# A minibinder at the strand edge of a bacterial BppU domain protein

The starting design is a 94-residue minibinder that lays its first strand alongside a strand of its target, a bacterial BppU N-terminal domain-containing protein.

Target sequence: MAFTIDKDGNITLIQGDSGELVINGLPTDKNYSVYFAIQDENRNPIGSEIELDTNNSSSVIFTITGSLTNLLTVKKDDETATYYYGIKLCNKDDFMEDTLLIGNTQIGSLNTITVYPKKVEGI

Starting binder: SNSNRIRLFLLPELNPKTPESRAAYRRLAYALGQNVPAIERIAARVRELLARPDLSAEEKRRGAAEAAREQLGDPEIARLLGDLVAERARRLRQ

Here is the predicted structure of the unmutated complex.
Amino acid sequence: MAFTIDKDGNITLIQGDSGELVINGLPTDKNYSVYFAIQDENRNPIGSEIELDTNNSSSVIFTITGSLTNLLTVKKDDETATYYYGIKLCNKDDFMEDTLLIGNTQIGSLNTITVYPKKVEGI
Amino acid sequence: SNSNRIRLFLLPELNPKTPESRAAYRRLAYALGQNVPAIERIAARVRELLARPDLSAEEKRRGAAEAAREQLGDPEIARLLGDLVAERARRLRQ
């Protein structure tokens, strides 16, 4: 079972599998909105954006559900499919602070998700 | 991997403003996420340094880079963190 990230920020997963994405290092004296979203190869959104409030915690956990990863289809004759993800932080205590974007950049493919087809349940 | 859990290290106080510093921040976030105790010690040190009005941006750079070197031993990560901390320190002083 794989729901993993490499040192360059590229995720590998099996369609339909669930996992968790943990954000650490957050300050406990501030509150942020943290967002996670997936895009297809043409940069169209896949599923709903997940939003969490940090509530002055040093960490937050995104649950990446099987319902969301089931939307990450792989074409019949392909071994894998490529999607993209992004993470965004917005300071809720100071709206004059700019939004911090992680991923969804036009510089390289540092935010890819490689999806393997779900296992065929069979005989 | 054998884990269904991915970890990232984010220090939002660094708040990079340029495409280059955003790329460095992203690389730092992924590279540091694998060692939670090191992350906590590095974050605490960075926050302490940024709160010190008596230190120059260059002194803060060196302190941050040293903290990363001590915890992880990776000179590229130490440089990236130091550069990001210095940039933030300069913006805080206008």
């Amino acid at each position: 079972m794989a729901f993993t990230i490499d040192k360059d920020g590229n995720i590998t997963l099996i369609q339909g599998d669930s996992g968790e994405l943990v954000i650490n290092g957050l300050p406990t004296d501030k509150n942020y909105s943290v967002y996670f979203a997936i895009q297809d190869e043409n940069r169209n959104p896949i599923g709903s954006e997940i939003e969490l409030d940090t509530n002055n915690s040093s960490s937050v956990i995104f649950t990446i559900t099987g319902s969301l990863t089931n939307l990450l289809t792989v074409k019949k004759d392909d071994e894998t499919a490529t999607y993209y993800y992004g993470i965004k932080l917005c300071n809720k205590d100071d709206f004059m602070e700019d939004t911090l974007l992680i991923g969804n950049t036009q510089i390289g493919s540092l935010n890819t998700i490689t999806v393997y087809p779900k296992k065929v349940e069979g005989i | 991997s054998n884990s269904n859990r991915i970890r990232l290290f984010l220090l939002p106080e660094l708040n990079p403003k340029t495409p280059e510093s955003r790329a460095a921040y992203r690389r730092l976030a992924y590279a540091l996420g694998q060692n939670v105790p090191a992350i906590e010690r590095i974050a605490a040190r960075v926050r302490e340094l940024l709160a010190r009005p008596d230190l120059s941006a260059e002194e803060k750079r060196r302190g941050a880079a040293e903290a990363a070197r001590e915890q992880l031993g990776d000179p590229e990560i130490a440089r990236l963190l130091g550069d990001l901390v210095a940039e933030r320190a300069r913006r805080l002083r206008q």

Every structure and effect on binding described here comes from computation, not experiment.

Binder residues Asn4, Ile6, Leu8 and Leu10 form backbone hydrogen bonds along target Glu20, Val22 and Asn24. In the following loop, Pro12 rests against target Pro27, Tyr32 and Leu89, while Tyr25 on the first helix meets target Leu100. Each step modifies the current lead, the best design so far. Target residues are always marked as such; all others belong to the binder.

## The strand's end and the first helix

What happens with alanine in place of Leu11 and methionine in place of Tyr25?

Predicted binding is greatly reduced. Loop residue Leu11 only grazes target Gly25, whereas Tyr25 lies against target Leu100. Losing the ring may be the greater cost, but the variant cannot be reliably positioned, so its contacts are unknown.

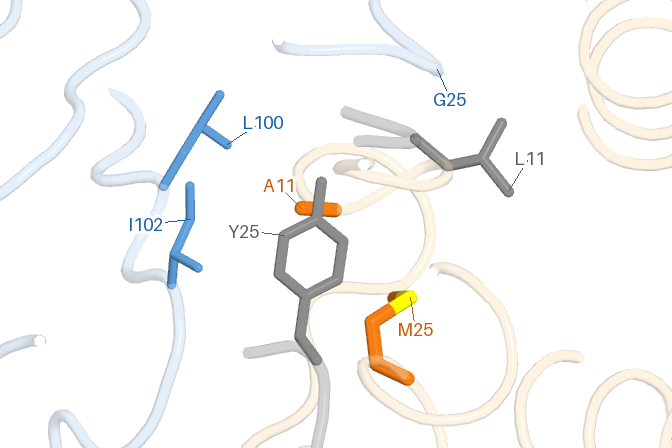
Methionine in place of Tyr25 and alanine in place of Leu11, with old side chains gray, new ones orange, and target Gly25, Leu100 and Ile102 blue. Here and below, any dashes link polar atoms that lie close in one sampled model; the discussion ignores those that don't recur across predictions.

How does the design fare with tyrosine in place of both Leu10 and Asn15, and glutamate in place of Arg26?

It is far inferior by the score and has no dependable placement. In the lead, Leu10 nestles against target Ile23 and Ile102, Asn15 hydrogen-bonds to target Glu97, and Arg26 skims the surface. Tyrosine may be too bulky and polar for the greasy site around Leu10.

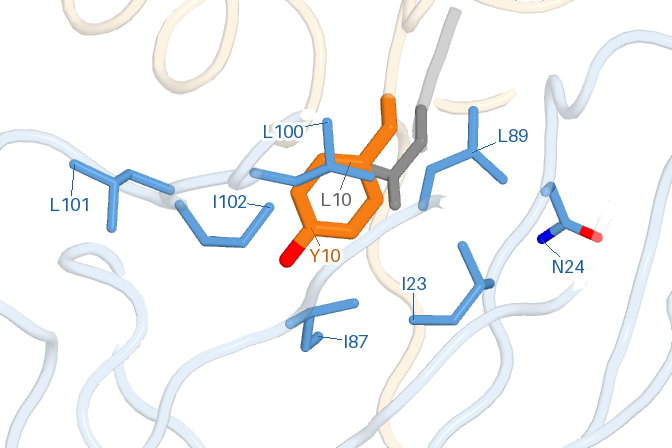
Tyrosine in place of Leu10, near target Ile23, Ile87 and Ile102.

What follows from tyrosine in place of Leu10, glutamine in place of Glu13 and methionine in place of Tyr25?

The set is predicted to be strongly deleterious, leaving the binding arrangement uncertain. Loop residue Glu13 hardly reaches target Pro27, so disturbed hydrophobic packing at positions 10 and 25 is the likelier cause.

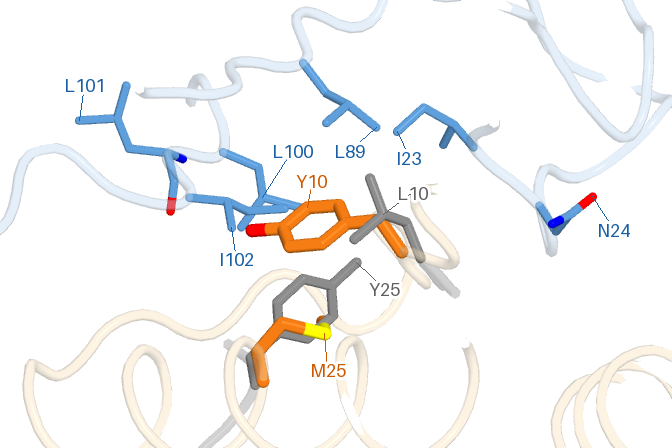
Tyrosine in place of Leu10 and methionine in place of Tyr25, overlaid on the earlier pose near target Ile23, Leu100 and Ile102.

What do serine in place of Ala24 and alanine in place of Leu32 do?

They are predicted to boost binding greatly, and this variant becomes the current lead. Neither first-helix position holds a steady target contact before or after. Elsewhere, Tyr30 gains a hydrogen bond to target Asn111, and Val36 and Ile39 settle against target Asn24. The helices may seat differently, though neither substitution can be credited alone.

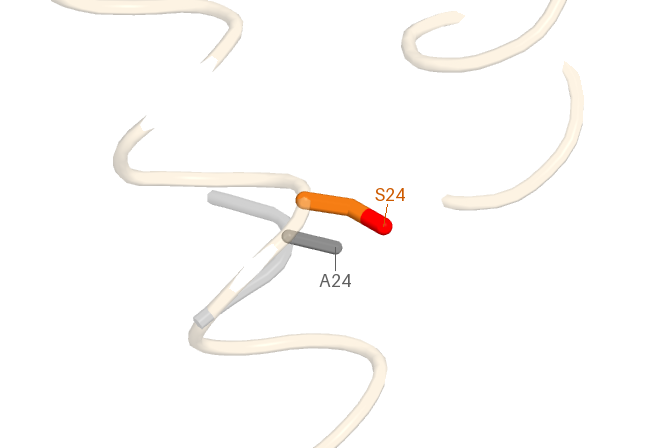
Serine in place of Ala24, with no target residue close enough to draw.

## The paired strand and its neighbouring loop

What comes of methionine in place of Ile6, glutamine in place of Leu8 and leucine in place of Phe9?

Predicted binding drops sharply, and no trustworthy complex emerges. In the lead, Ile6 fits against target Phe3, Thr4, Ile5 and Ile11, Leu8 against target Leu21 and Ile23, and Phe9 over target Gly25. A polar glutamine amid this largely nonpolar surface is one plausible cost.

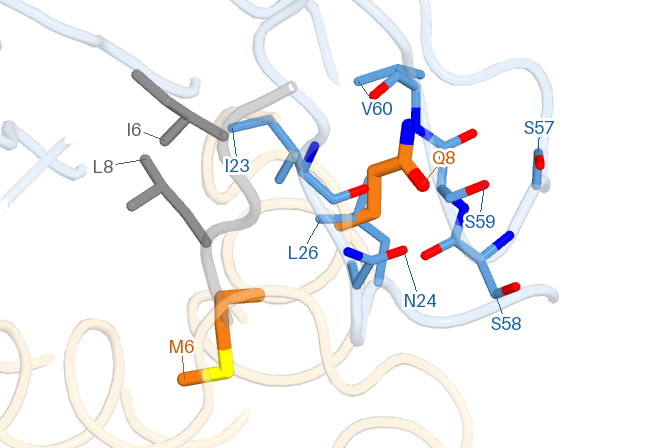
Methionine in place of Ile6 and glutamine in place of Leu8, overlaid on the earlier pose with target Ile23, Asn24 and Leu26.

How do serine in place of Lys17 and alanine in place of Arg26 compare with the lead?

The pair is inferior by the score. Serine gives up the loop's salt bridge to target Asp98. Position 26 stays marginal, trading faint contact with target Gly103 and Asn111 for a brush with target Ile102. Either lost positive charge could matter.

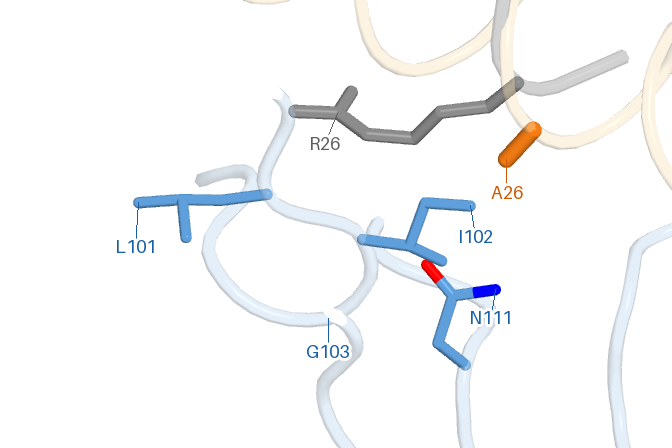
Alanine in place of Arg26, near target Ile102, Gly103 and Asn111.

What results from lysine in place of Arg5, valine in place of Leu8 and leucine in place of Pro12?

They are predicted to weaken binding considerably. Lysine keeps the salt bridge to target Glu20 but loses target Val22, and the shorter valine keeps its backbone bonds but no longer reaches target Ile23. Leucine retains proline's partners, although it may loosen the loop. Thinner packing could explain the result, along with the loss of Tyr30's bond to target Asn111.

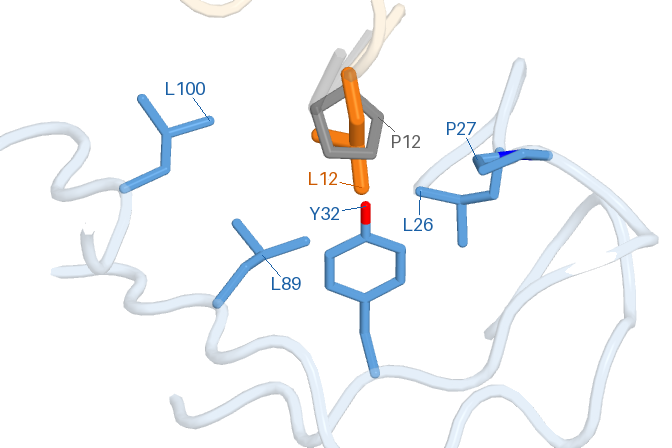
Leucine in place of Pro12, beside target Leu26, Pro27, Tyr32 and Leu89.

What about threonine in place of Lys17 and glutamate in place of Arg26?

Predicted binding is reduced. Threonine forfeits the bridge to target Asp98, and glutamate, like the arginine before it, only skims the target. Arg22 gains a hydrogen bond to the backbone of target Leu101, apparently too little to compensate.

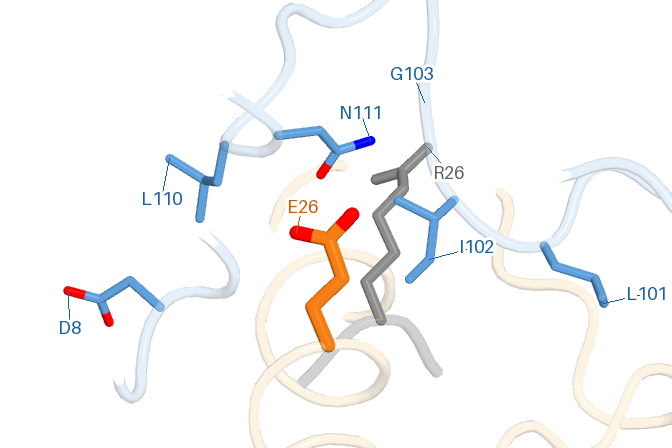
Glutamate in place of Arg26, near target Asp8, Ile102 and Asn111.

## The strand's start and the flanking helices

What is the effect of glutamate in place of both Ser3 and Tyr25?

The pair is predicted to be highly deleterious, with no reliable docking. Ser3 sits at the fringe near target Met1, while Tyr25 covers target Leu100 and Ile102. A carboxylate would probably suit that hydrophobic patch poorly.

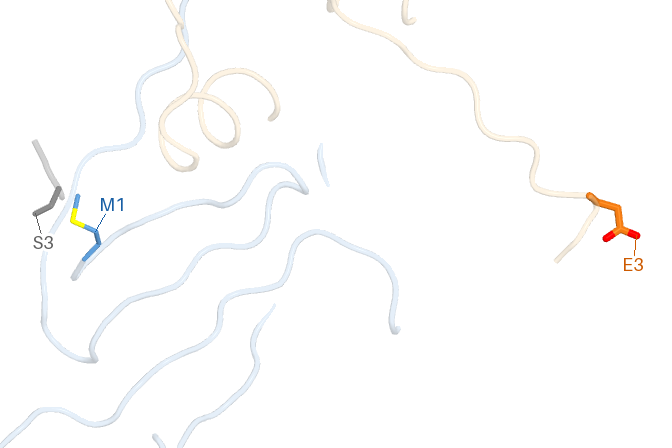
Glutamate in place of Ser3, overlaid on the earlier pose beside target Met1.

How does the design respond to glutamate in place of Lys17 and threonine in place of Ile39?

The step is predicted to be neutral, and the lead stays. The bridge to target Asp98 disappears, and threonine on the second helix keeps only a trace of isoleucine's contact with target Asn24. New strand contacts, including Asn4 with target Phe3, may compensate, or the bridge may simply be dispensable.

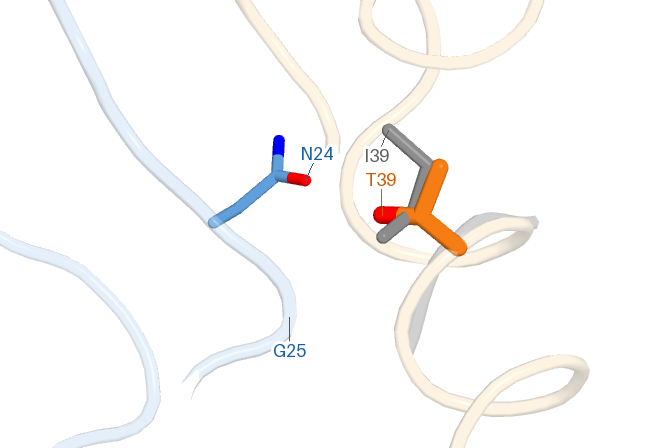
Threonine in place of Ile39, near target Asn24 and Gly25.

What happens with aspartate in place of Asn4 and arginine in place of both Lys17 and Tyr25?

These substitutions are predicted to diminish binding severely, and the variant's position is unresolved. In the lead, Asn4 pairs with target Glu20 through its backbone, and Lys17 bridges to target Asp98. Aspartate might repel that glutamate, while arginine at position 25 would bring charge to a nonpolar patch.

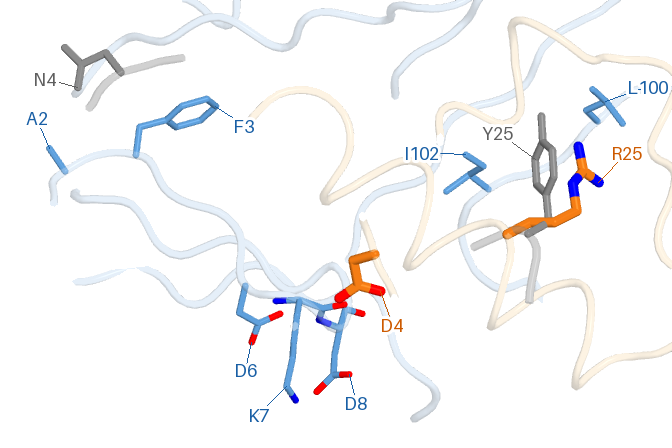
Aspartate in place of Asn4 and arginine in place of Tyr25, overlaid on the earlier pose with target Phe3, Leu100 and Ile102.

What follows from arginine in place of Asn4, glycine in place of Ile39 and glutamate in place of Asp54?

Predicted binding is greatly improved, and all three substitutions pass into the current lead. Arg4 keeps the backbone bond to target Glu20 and adds packing against target Phe3, as its long side chain is well suited to do. Gly39 lets go of target Asn24, and loop position 54 has no steady contact either way.

Along the strand, Arg7, Leu8 and Phe9 gain contact with target Val22, Ile5 and Asn24, respectively, while Lys17 loses its salt bridge. A closer-fitting strand may explain the gain, but no substitution is tested alone.

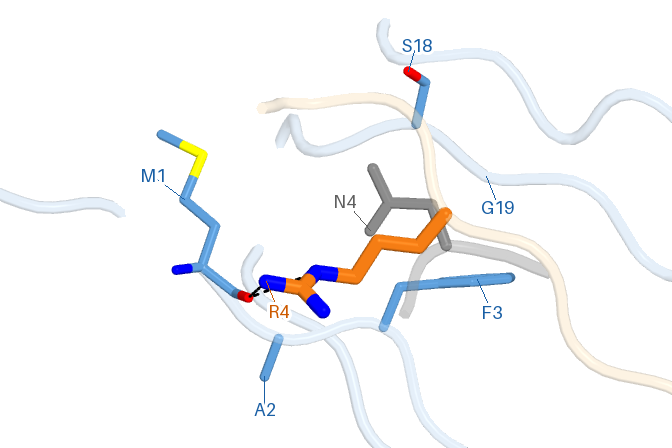
Arginine in place of Asn4, near target Phe3, Ser18 and Gly19.

What do leucine in place of Ser3, phenylalanine in place of Ile6 and valine in place of Pro12 bring?

The variant is far inferior by the score, with no convincing bound arrangement. Ser3 has no steady partner to lose, but Ile6 is closely surrounded, and Pro12 touches target Pro27, Leu89 and Leu101. A ring may crowd the Ile6 site, and valine may reshape the loop.

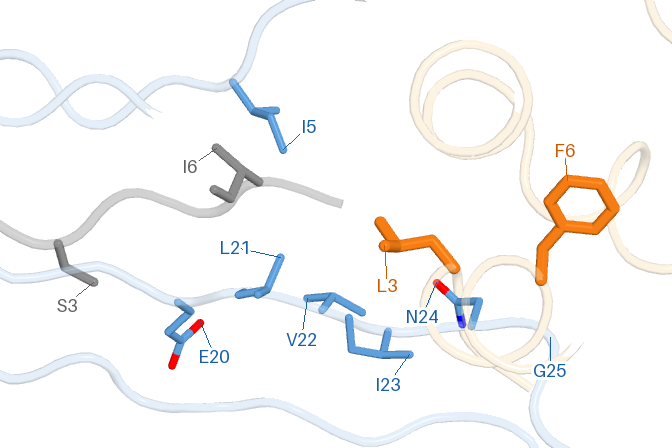
Phenylalanine in place of Ile6 and leucine in place of Ser3, overlaid on the earlier pose with target Ile5, Leu21 and Ile23.

## Side chains of the strand, loop and helices

How do valine in place of Arg4, alanine in place of Phe9 and leucine in place of Tyr25 fare?

They are predicted to weaken binding substantially. Valine preserves arginine's partners, but alanine no longer covers target Gly25, and leucine only brushes target Leu101, where tyrosine sits firmly. Leu10 also loses target Ile87. The smaller side chains probably bury less surface than the rings.

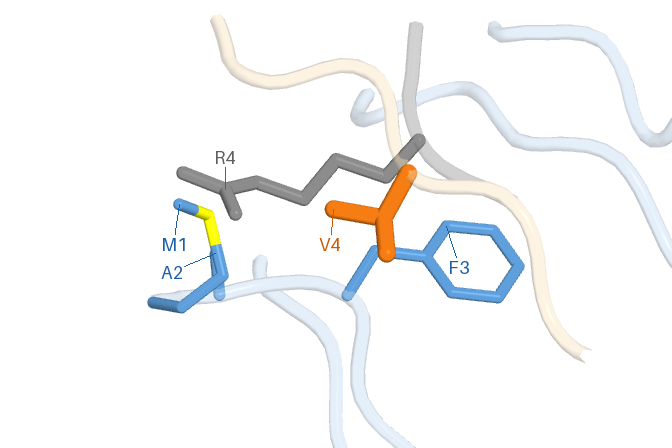
Valine in place of Arg4, beside target Met1, Ala2 and Phe3.

What comes of glutamate in place of Arg7, glutamine in place of Phe9 and leucine in place of Tyr25?

Predicted binding is much reduced. Glutamate stays against target Val22 and adds a hydrogen bond to target Asn24, but glutamine loses target Gly25 and leucine makes no lasting contact. The added hydrogen bonding seems unable to repay the lost packing.

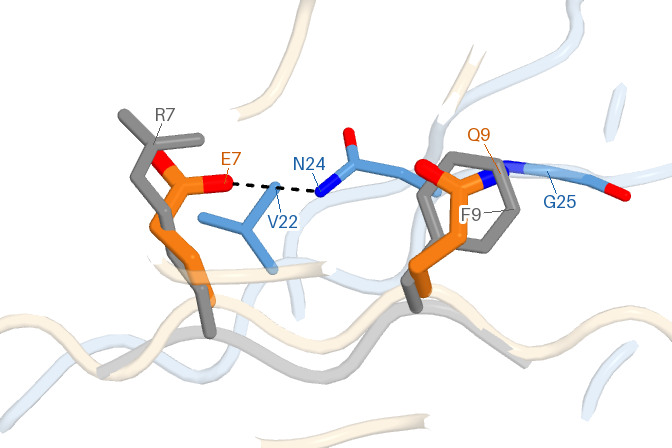
Glutamate in place of Arg7 and glutamine in place of Phe9, near target Val22, Asn24 and Gly25.

What about arginine in place of Pro12 and valine in place of Tyr25?

The pair is predicted to be very deleterious, and the binder cannot be placed with confidence. Both original residues lean on target Leu101. A long, charged arginine and a short valine probably cover this hydrophobic region poorly.

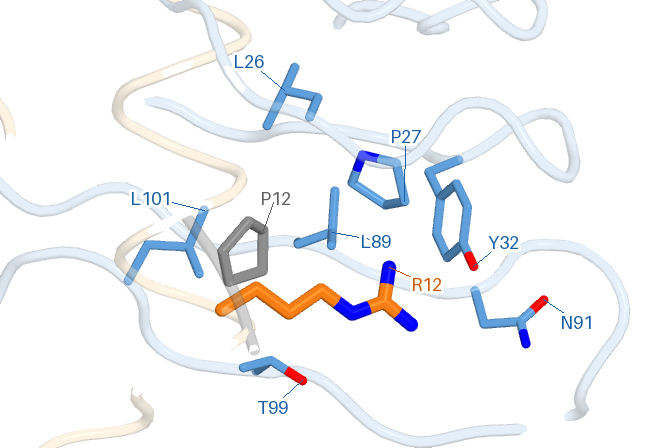
Arginine in place of Pro12, overlaid on the earlier pose near target Pro27, Leu89 and Leu101.

What results from phenylalanine in place of Leu8 and leucine in place of Val36?

They are predicted to diminish binding markedly. Phenylalanine keeps target Ile5 and Leu21 and also reaches target Ile23 and Ile102, while position 36 remains against target Asn24. However, Ile6 loses target Thr4, Leu10 loses target Ile87, and Arg26 loses packing against target Asp8. The ring may gain its contacts by displacing its neighbours.

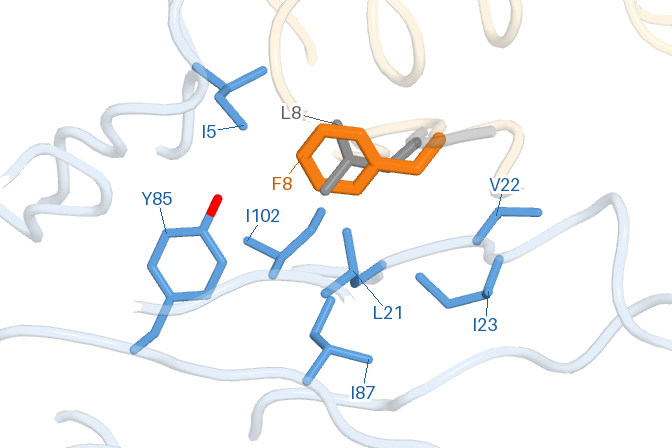
Phenylalanine in place of Leu8, among target Ile5, Leu21, Ile23 and Ile102.

What is the effect of threonine in place of Pro12 and glutamate in place of Arg27?

Predicted binding falls steeply. Glutamate removes a like-charge encounter with target Lys7, but the binder shifts, leaving that glutamate grazing target Met96. Threonine keeps none of proline's contacts, a loss that may outweigh any electrostatic relief.

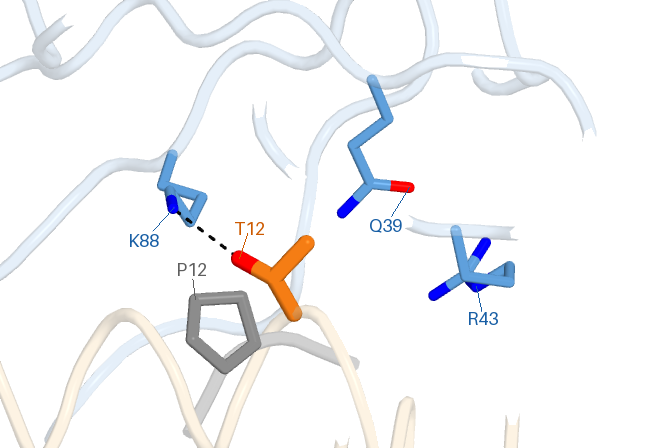
Threonine in place of Pro12, with the old binder overlaid on the new pose near target Gln39, Arg43 and Lys88.

## The whole interface

The best design overall is far superior to the start by the score, and its complex is confidently predicted. It carries arginine in place of Asn4, serine in place of Ala24, alanine in place of Leu32, glycine in place of Ile39 and glutamate in place of Asp54.

Final binder: SNSRRIRLFLLPELNPKTPESRASYRRLAYAAGQNVPAGERIAARVRELLARPELSAEEKRRGAAEAAREQLGDPEIARLLGDLVAERARRLRQ

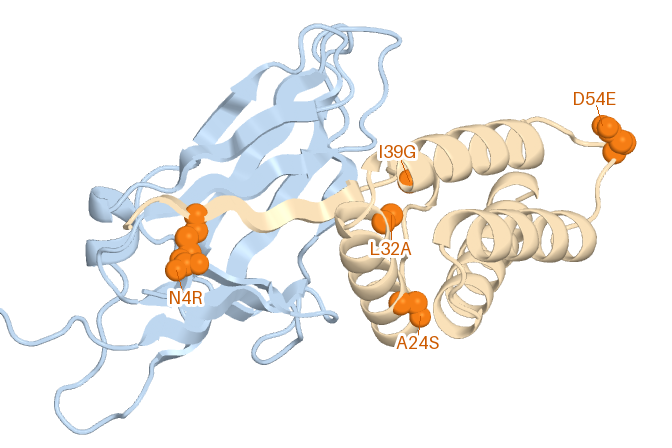
The final complex, with the target pale blue, the binder pale orange and side chains that differ from the start as orange spheres.

The predictions favor a binder strand paired along target Glu20 to Asn24, with medium-sized aliphatic side chains at Ile6, Leu8 and Leu10 filling the adjoining hydrophobic surface. Around them, Arg4 rests against target Phe3, Arg5 offers a positive charge to target Glu20, and Phe9 lays a ring over target Gly25. They also favor keeping proline at position 12, tyrosine at 25 and arginine at 26, whereas the salt bridge from Lys17 appears expendable.

Because substitutions always come in groups here, each preference is an inference. The patterns to avoid are bulky rings or polar groups at positions 6, 8 and 10, a shorter side chain at 8, loss of the rings at 9 and 25, and replacement of Pro12. The predicted gains come from sets that leave this core intact and include smaller side chains in the supporting helices.